The starting design is a 74-residue, four-helix minibinder modelled against the UPF0102 protein OO7_04169 from Gammaproteobacteria. Nothing here was tested at the bench: all structures and binding effects are computed.

Target: MQQQGLTLIERNARNRHGEIDLIMRDGTGWVFVEVRFRQSKQYGGALLSVDRCKRRKLIATARYWLAEKQESFETTACRFDICAITGNQFEWIQNAFNDSEHVG

Starting design: MEEEMKAVFKSLSEEEKEGVRVFVRKNFPELVKNEESLERQIYFFLQIALAGEGGLPNLRKFLQAVYEEEAKKQ

A model of the two together, with the target as the first chain:
Amino acid sequence: MQQQGLTLIERNARNRHGEIDLIMRDGTGWVFVEVRFRQSKQYGGALLSVDRCKRRKLIATARYWLAEKQESFETTACRFDICAITGNQFEWIQNAFNDSEHVG
Amino acid sequence: MEEEMKAVFKSLSEEEKEGVRVFVRKNFPELVKNEESLERQIYFFLQIALAGEGGLPNLRKFLQAVYEEEAKKQ
């Protein structure tokens, strides 16, 4: 899980399109992570979901970030994860949404 | 990066420190085998949690609540 080659590269990366909570390296690919932090023990689809507007912002922010490195979603393996931290539970949801459908 | 998280951890109250130990042991039992691995998982968790909204103040509040909830079970 955390010991499987994930390395933190940047925290709270910002550009004109928005902010990405975490950018991590997984081998040769990039992992863009949205951190959902809740104090209550409330669970539900709303806690684990990222609405369409937020997803579009995250994708645009990541695309710009990659472009600064002369990379793209088409040339570099990338994924978007959600890390949910609640009451007594830590949940890492791999591939919570993706850019490969070009919904953007 | 590890030294930054050591500083963050040291800045926590004793109850908050116990809160993060409880949380990490519960959620990462396969990775926590001894004190060294516990410390590594604590630092990894802190790096992630600090990226969430509210930063360190919100994280401290969360850890205090974890400690208090665990104390109620005992």
């Amino acid at each position: 899980m955390q010991q499987q080659g994930l390395t933190l590269i940047e925290r709270n990366a910002r550009n004109r399109h928005g902010e990405i909570d975490l950018i991590m390296r997984d081998g040769t690919g990039w992992v863009f992570v949205e951190v959902r932090f809740r104090q209550s023990k409330q669970y539900g689809g709303a806690l684990l979901s990222v609405d369409r507007c937020k997803r579009r912002k995250l994708i645009a922010t990541a695309r710009y970030w990659l472009a600064e490195k002369q990379e793209s979603f088409e040339t570099t393996a990338c994924r978007f994860d959600i890390c949910a931290i609640t009451g007594n539970q830590f949940e890492w949801i791999q591939n919570a949404f993706n850019d490969s459908e070009h919904v953007g | 990066m590890e030294e930054e998280m050591k500083a963050v951890f040291k800045s926590l109250s004793e109850e908050e420190k116990e809160g993060v130990r409880v949380f990490v042991r519960k959620n990462f039992p396969e990775l926590v085998k001894n004190e060294e691995s516990l410390e590594r998982q604590i630092y990894f968790f802190l790096q992630i949690a600090l990226a969430g909204e509210g930063g360190l103040p919100n994280l401290r509040k969360f850890l205090q609540a974890v400690y208090e909830e665990e104390a109620k079970k005992q």

Binder helix 3 lies across the target's strands, helix 2 meets the stretch from Asn88 to Phe90, helix 4 rests near Phe37, and helix 1 reaches Arg11. Each variant is compared with the parent sequence, the best design up to that point. Below, residues belong to the binder unless marked as the target's.

## Variant 1

Q: Glu4 in helix 1 forms a salt bridge with target Arg11, and loop residue Phe28 lies against target Met1 and Phe90. What follows from Glu4 to Val with Phe28 to Glu?

A: Predicted affinity is lower. Val4 cannot pair with arginine, and Glu28 only grazes target Met1. Either the lost bridge or the lost aromatic packing could be responsible.

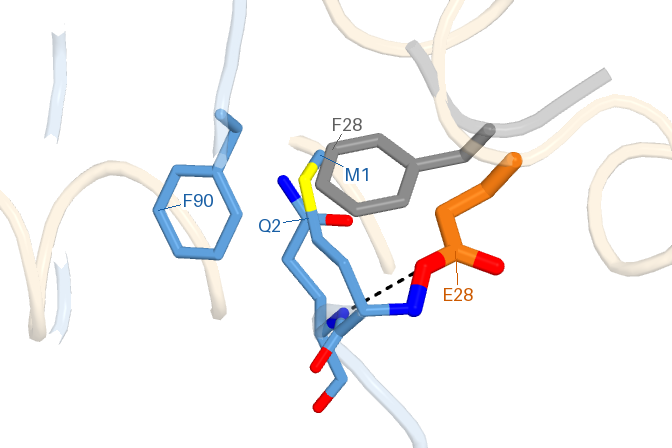
Phe28 to Glu near target Met1 and Phe90, with the old side chain gray, the new one orange and target residues blue. In every panel, a dashed line is a polar contact in that particular model; the discussion ignores those that don't recur across predictions.

## Variant 2

Q: Phe45 in helix 3 covers target Ile85 and Phe90, while Glu69 in helix 4 has no steady partner. How do Phe45 to His and Glu69 to Leu fare?

A: They lower predicted affinity. His45 keeps target Phe90 but loses Ile85, and Leu69 merely brushes target Asn88. A smaller, polar ring probably suits this greasy patch less well.

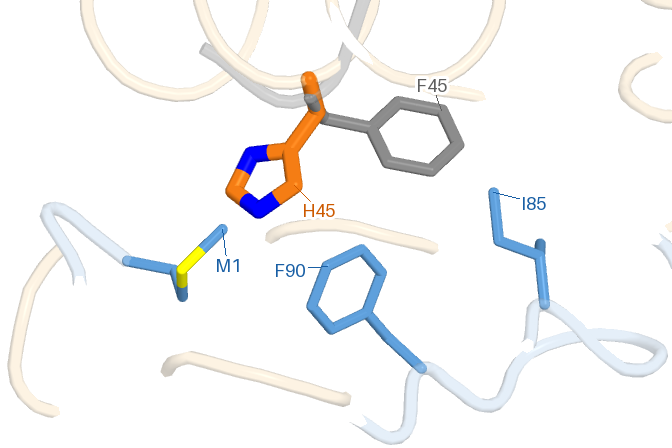
Phe45 to His, with target Ile85 and Phe90.

## Variant 3

Q: Asn27 in helix 2 hydrogen-bonds to the backbone of target Asn88 and Phe90, and loop residue Leu31 touches target Gln3. What about Asn27 to Asp with Leu31 to Ser?

A: Predicted affinity is about the same. The hydrogen bonds and the Leu31 contact vanish, but Phe62 and Ala65 gain packing on target Asn88, perhaps compensating.

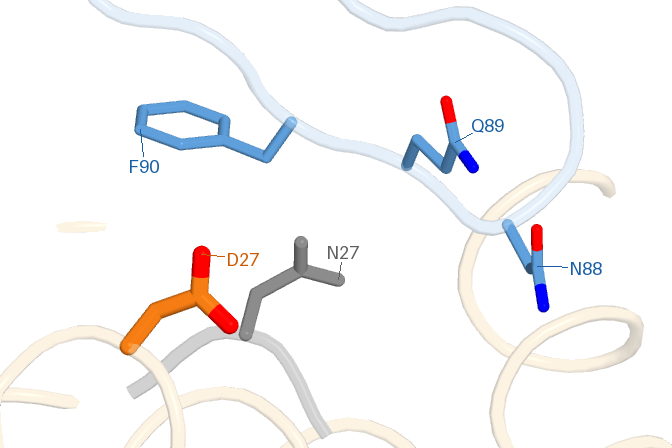
Asn27 to Asp, with target Asn88, Gln89 and Phe90.

## Variant 4

Q: Ala51 in helix 3 nestles against target Arg11, Asp21 and Leu22, its backbone hydrogen-bonded to target Asn12. What if Ala51 to Pro accompanies Phe45 to Asn?

A: Predicted affinity is far lower, with no reliable placement of the binder. Proline may distort the helix, and asparagine cannot replace a hydrophobic ring.

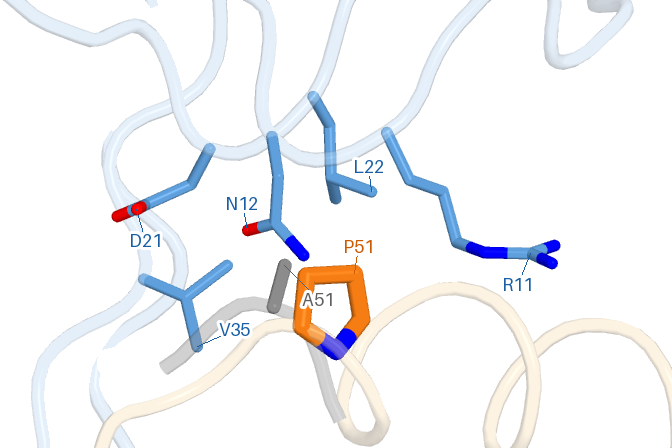
Ala51 to Pro, with target Arg11, Asn12, Asp21 and Leu22.

## Variant 5

Q: Arg40 in helix 3 makes no lasting contact, and Leu59 in helix 4 grazes target Phe37. What do Arg40 to Glu and Leu59 to Phe do?

A: The result is lower predicted affinity. Phe59 packs against target Phe37 and Glu40 stays free, so the contacts offer no clear explanation.

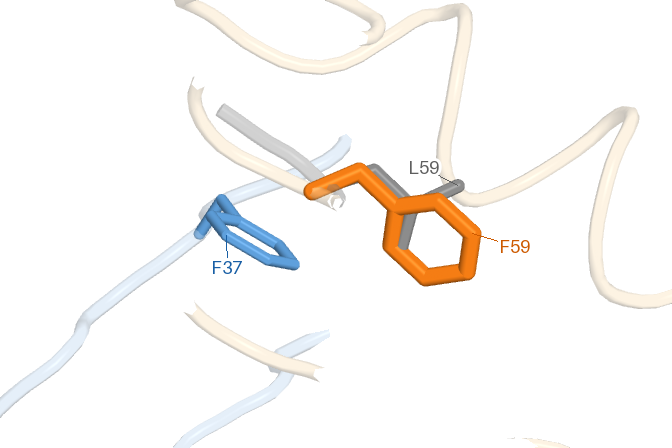
Leu59 to Phe, beside target Phe37.

## Variant 6

Q: Ile48 in helix 3 sits among target Leu22, Val35, Cys83, Phe90 and Trp92. What comes of Ile48 to Phe, with Glu69 to Tyr away from that pocket?

A: Predicted affinity is lower. Phe48 trades target Val35 and Phe90 for Met1 and Met24, while Tyr69 reaches target Asn88. The pocket may fit a branched aliphatic side chain better than a ring.

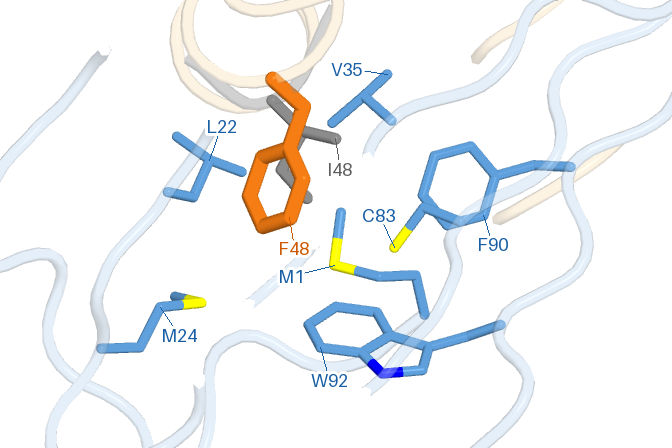
Ile48 to Phe, among target Leu22, Met24, Val35, Phe90 and Trp92.

## Variant 7

Q: Phe44 in helix 3 rests on target Met24, and loop residue Gly52 skims target Val35. How does Phe44 to Tyr with Gly52 to Leu compare?

A: This variant has lower predicted affinity. Tyr44 shifts to target Met1 and Gln2, and Leu52 meets target Val35 and Phe37. Ala51 loses its backbone hydrogen bond, possibly because the added bulk displaces it.

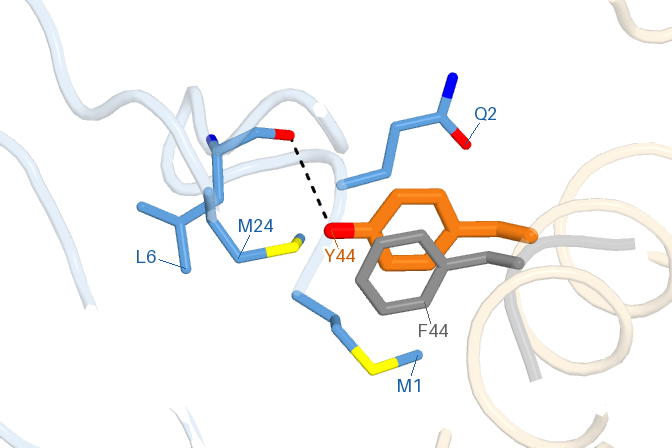
Phe44 to Tyr, with target Met1, Gln2 and Met24.

## Variant 8

Q: Phe28 and Phe45 both lean on target Phe90. What happens with Phe28 to Ile and Phe45 to Pro?

A: Predicted affinity is much lower, and the modelled complex is uncertain. Both rings are gone, and a proline within helix 3 probably disrupts it.

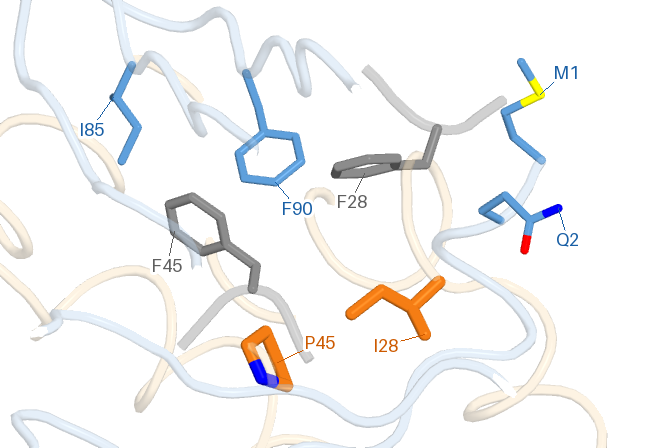
Phe45 to Pro and Phe28 to Ile, with target Met1, Ile85 and Phe90.

## Variant 9

Q: Ala49 in helix 3 lightly touches target Phe37 and Ile85. What results from Ala49 to Arg, plus Glu4 to Asp at the salt bridge?

A: Predicted affinity ends up lower. Asp4 keeps the charge but seems too short to reach target Arg11. Arg49 packs on target Phe37, and Ala51 loses its hydrogen bond, perhaps through crowding.

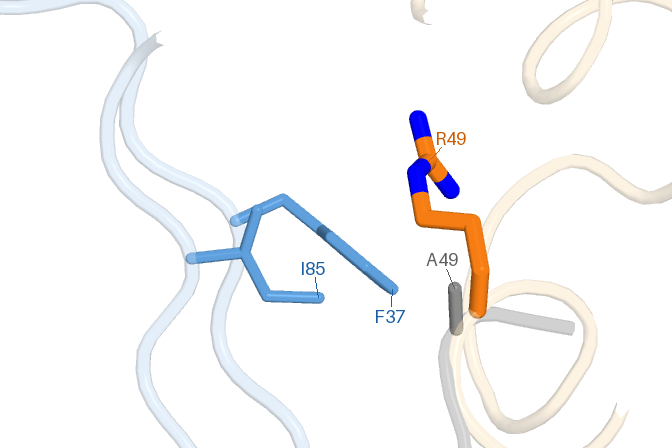
Ala49 to Arg, with target Phe37 and Ile85.

## Variant 10

Q: Phe23 in helix 2 spans target Asn88, Gln89 and Phe90. What about Phe23 to Leu, with Gly52 to Arg beside target Val35?

A: Far lower affinity is predicted. Leu23 hardly reaches the target, Arg52 lies on target Val35 and Phe37, and Ile48 leaves target Cys83. Lost ring coverage and a charge on hydrophobic surface may both hurt.

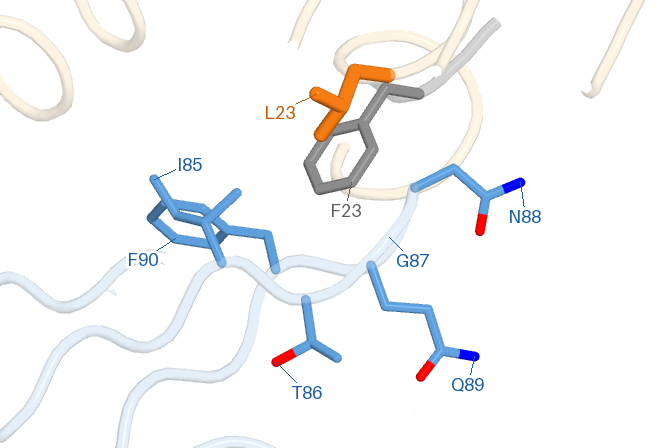
Phe23 to Leu, with target Asn88, Gln89 and Phe90.

## Variant 11

Q: Met5 in helix 1 brushes target Arg11, while Asn58 in helix 4 touches target Phe37 and hydrogen-bonds to Gln39. What do Met5 to Ala and Asn58 to Gln change?

A: Predicted affinity holds steady. Ala5 loses contact, and Gln58 keeps target Phe37 without the hydrogen bond, suggesting that bond is dispensable.

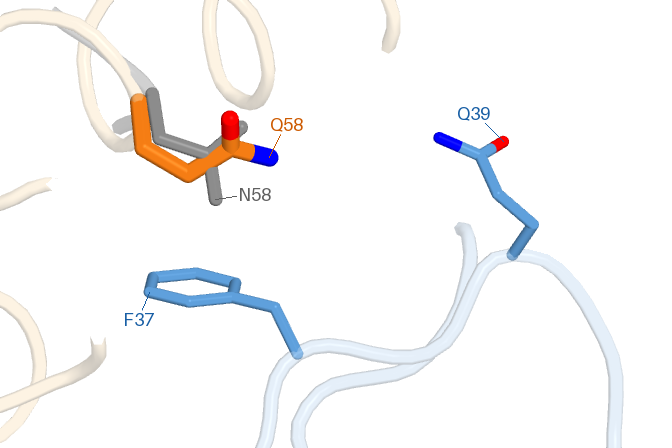
Asn58 to Gln, with target Phe37 and Gln39.

## Variant 12

Q: Gln47 in helix 3 lies against target Leu8. What follows from Gln47 to Glu, with the non-contacting Arg40 to Gln?

A: Predicted affinity is essentially unchanged. Glu47 keeps the same packing, probably because its shape resembles glutamine's, and Gln40 stays free.

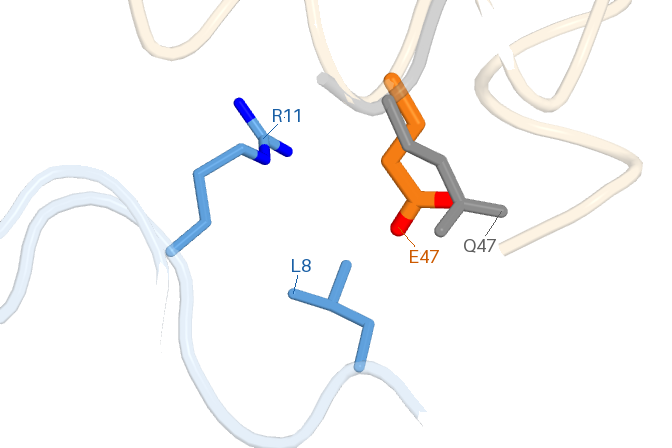
Gln47 to Glu, with target Leu8 and Arg11.

## Variant 13

Q: Phe62 in helix 4 covers target Phe37, Ile85, Thr86 and Gly87, while nearby Lys73 has no steady partner. How do Phe62 to Lys and Lys73 to Arg fare?

A: Predicted affinity barely moves. Lys62 retains only target Phe37, and Val66 gains target Asn88. The ring at 62 appears replaceable despite its broad contact.

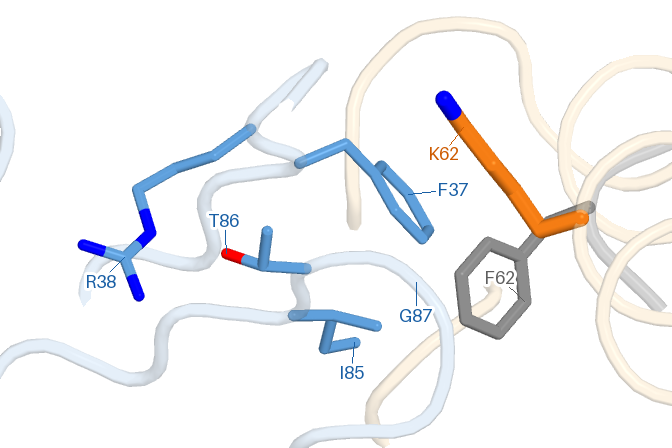
Phe62 to Lys, with target Phe37, Ile85, Thr86 and Gly87.

## Variant 14

Q: Lys26 in helix 2 rests on target Asn88, and Lys61 in helix 4 has no lasting contact. What about Lys26 to Gln with Lys61 to Tyr?

A: No clear change in affinity is predicted. Gln26 only skims target Asn88 and Tyr61 grazes target Gln39, so these positions seem peripheral.

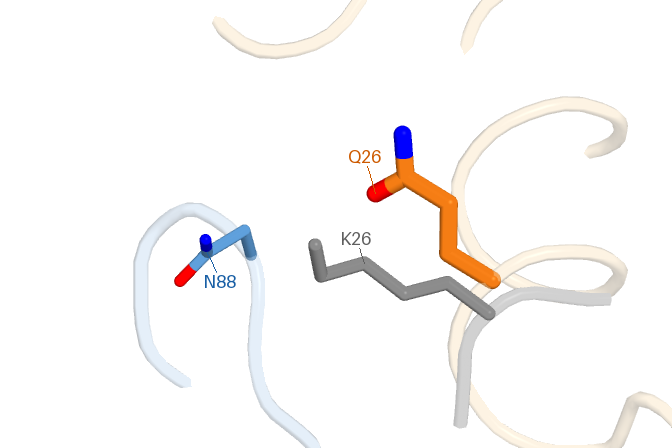
Lys26 to Gln, beside target Asn88.

## Variant 15

Q: Glu36 in helix 3 has no steady partner, and Phe62 spans target Phe37 and Ile85 to Gly87. What comes of Glu36 to Arg with Phe62 to Asn?

A: Predicted affinity is higher, and this becomes the parent sequence. Asn62 touches target Phe37 and hydrogen-bonds to the backbone of target Gly87, while Val66 gains target Asn88. A small amide plausibly suits that loop, though Arg36 may contribute without making contact.

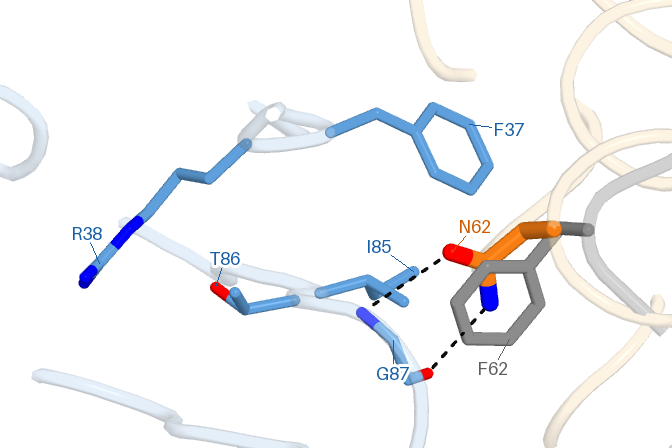
Phe62 to Asn, with target Phe37 and Gly87.

## Variant 16

Q: Leu31 now grazes target Gln4, and Tyr43 in helix 3 makes no steady contact. What do Leu31 to Lys and Tyr43 to Asp do?

A: They give higher predicted affinity, and both join the parent sequence. Lys31 just brushes target Gln3 and Asp43 stays free, so contacts do not explain the gain. Charged side chains may simply suit these positions better.

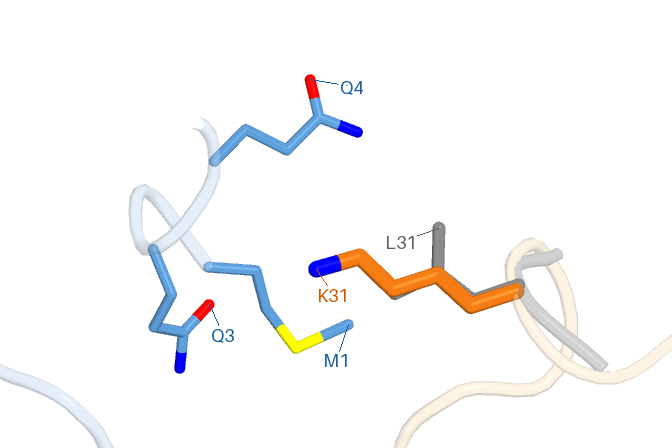
Leu31 to Lys, with target Gln3 and Gln4.

## Variant 17

Q: Gly52 skims target Asp21, Val35 and Phe37, and Asn58 touches that same Phe37. How does Gly52 to Val with Asn58 to Gln compare?

A: Predicted affinity is lower. Val52 packs on target Val35, Asn62 loses target Phe37, and Glu53 nears the like-charged target Glu19. Since Gln58 was tolerated earlier, valine is the likelier cause.

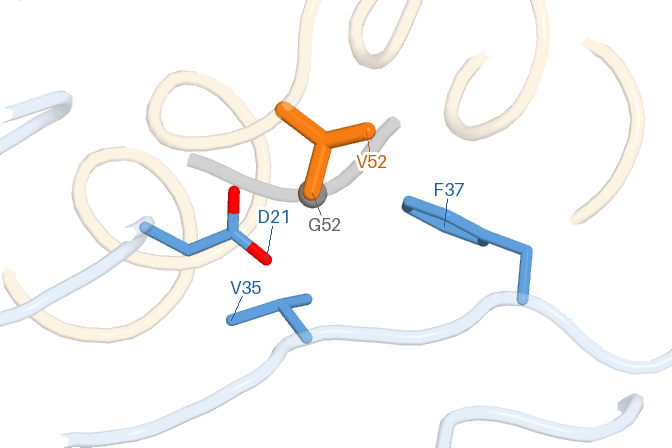
Gly52 to Val, with target Asp21, Val35 and Phe37.

## Variant 18

Q: Ala49 lightly touches target Val35, Phe37 and Ile85, and Leu59 now packs on that Phe37. What results from Ala49 to Trp with Leu59 to Thr?

A: The pair leaves predicted affinity lower. Trp49 reaches target Phe37 and Ile85, but Thr59 loses contact, Phe45 leaves target Ile85 and Ile48 leaves target Trp92. The large ring may push its neighbours away.

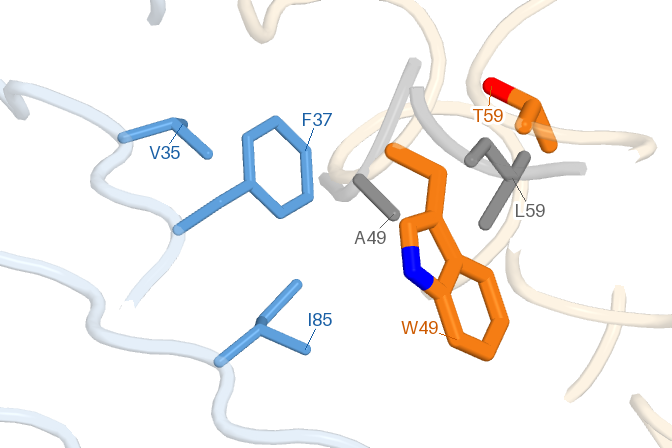
Ala49 to Trp and Leu59 to Thr, with target Val35, Phe37 and Ile85.

## Variant 19

Q: Glu4 still pairs with target Arg11, and Leu59 lies on target Phe37. What happens with Glu4 to Tyr and Leu59 to His?

A: Predicted affinity is far lower, and no dependable binding arrangement emerges. Losing the charge pair and an aliphatic contact together may be too costly.

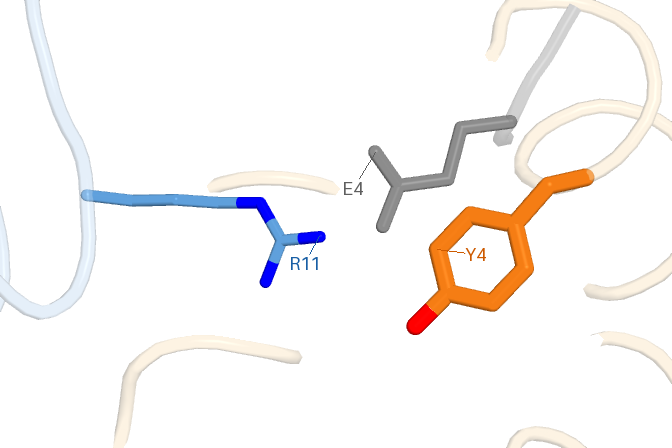
Glu4 to Tyr, beside target Arg11.

## What the predictions favor

The best design is variant 16, carrying Leu31 to Lys, Glu36 to Arg, Tyr43 to Asp and Phe62 to Asn. Its predicted affinity is far higher than the starting design's, and its interface is modelled with confidence.

Final design: MEEEMKAVFKSLSEEEKEGVRVFVRKNFPEKVKNERSLERQIDFFLQIALAGEGGLPNLRKNLQAVYEEEAKKQ

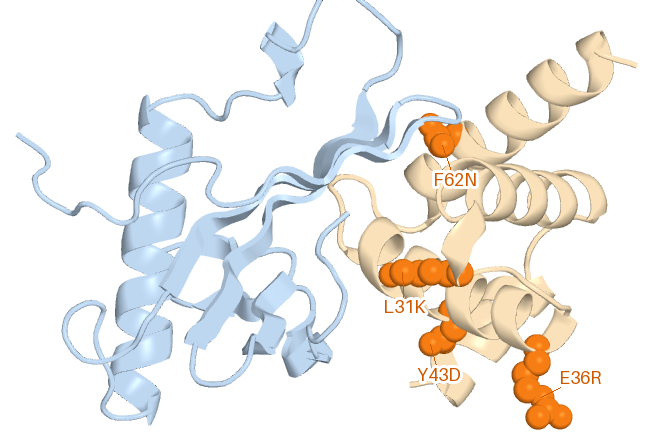
The final complex, with the target pale blue, the binder pale orange and the changed side chains as orange spheres.

Mutations came in pairs, so individual preferences are inferred. The predictions favor a hydrophobic core: aromatic Phe23, Phe28 and Phe45 around target Phe90, branched Ile48 against target Leu22 and Trp92, and Leu59 on target Phe37. Around it, they favor glutamate at 4, long enough to reach target Arg11, and a small amide at 62 for the backbone of target Gly87. Positions 26, 47 and 58 accept similar polar side chains, and charged residues suit 31, 36 and 43.

Ala49, Ala51 and Gly52 seem best kept small, preserving the backbone hydrogen bond to target Asn12. The changes to avoid are added bulk there, proline in helix 3, and polar replacements in the hydrophobic core.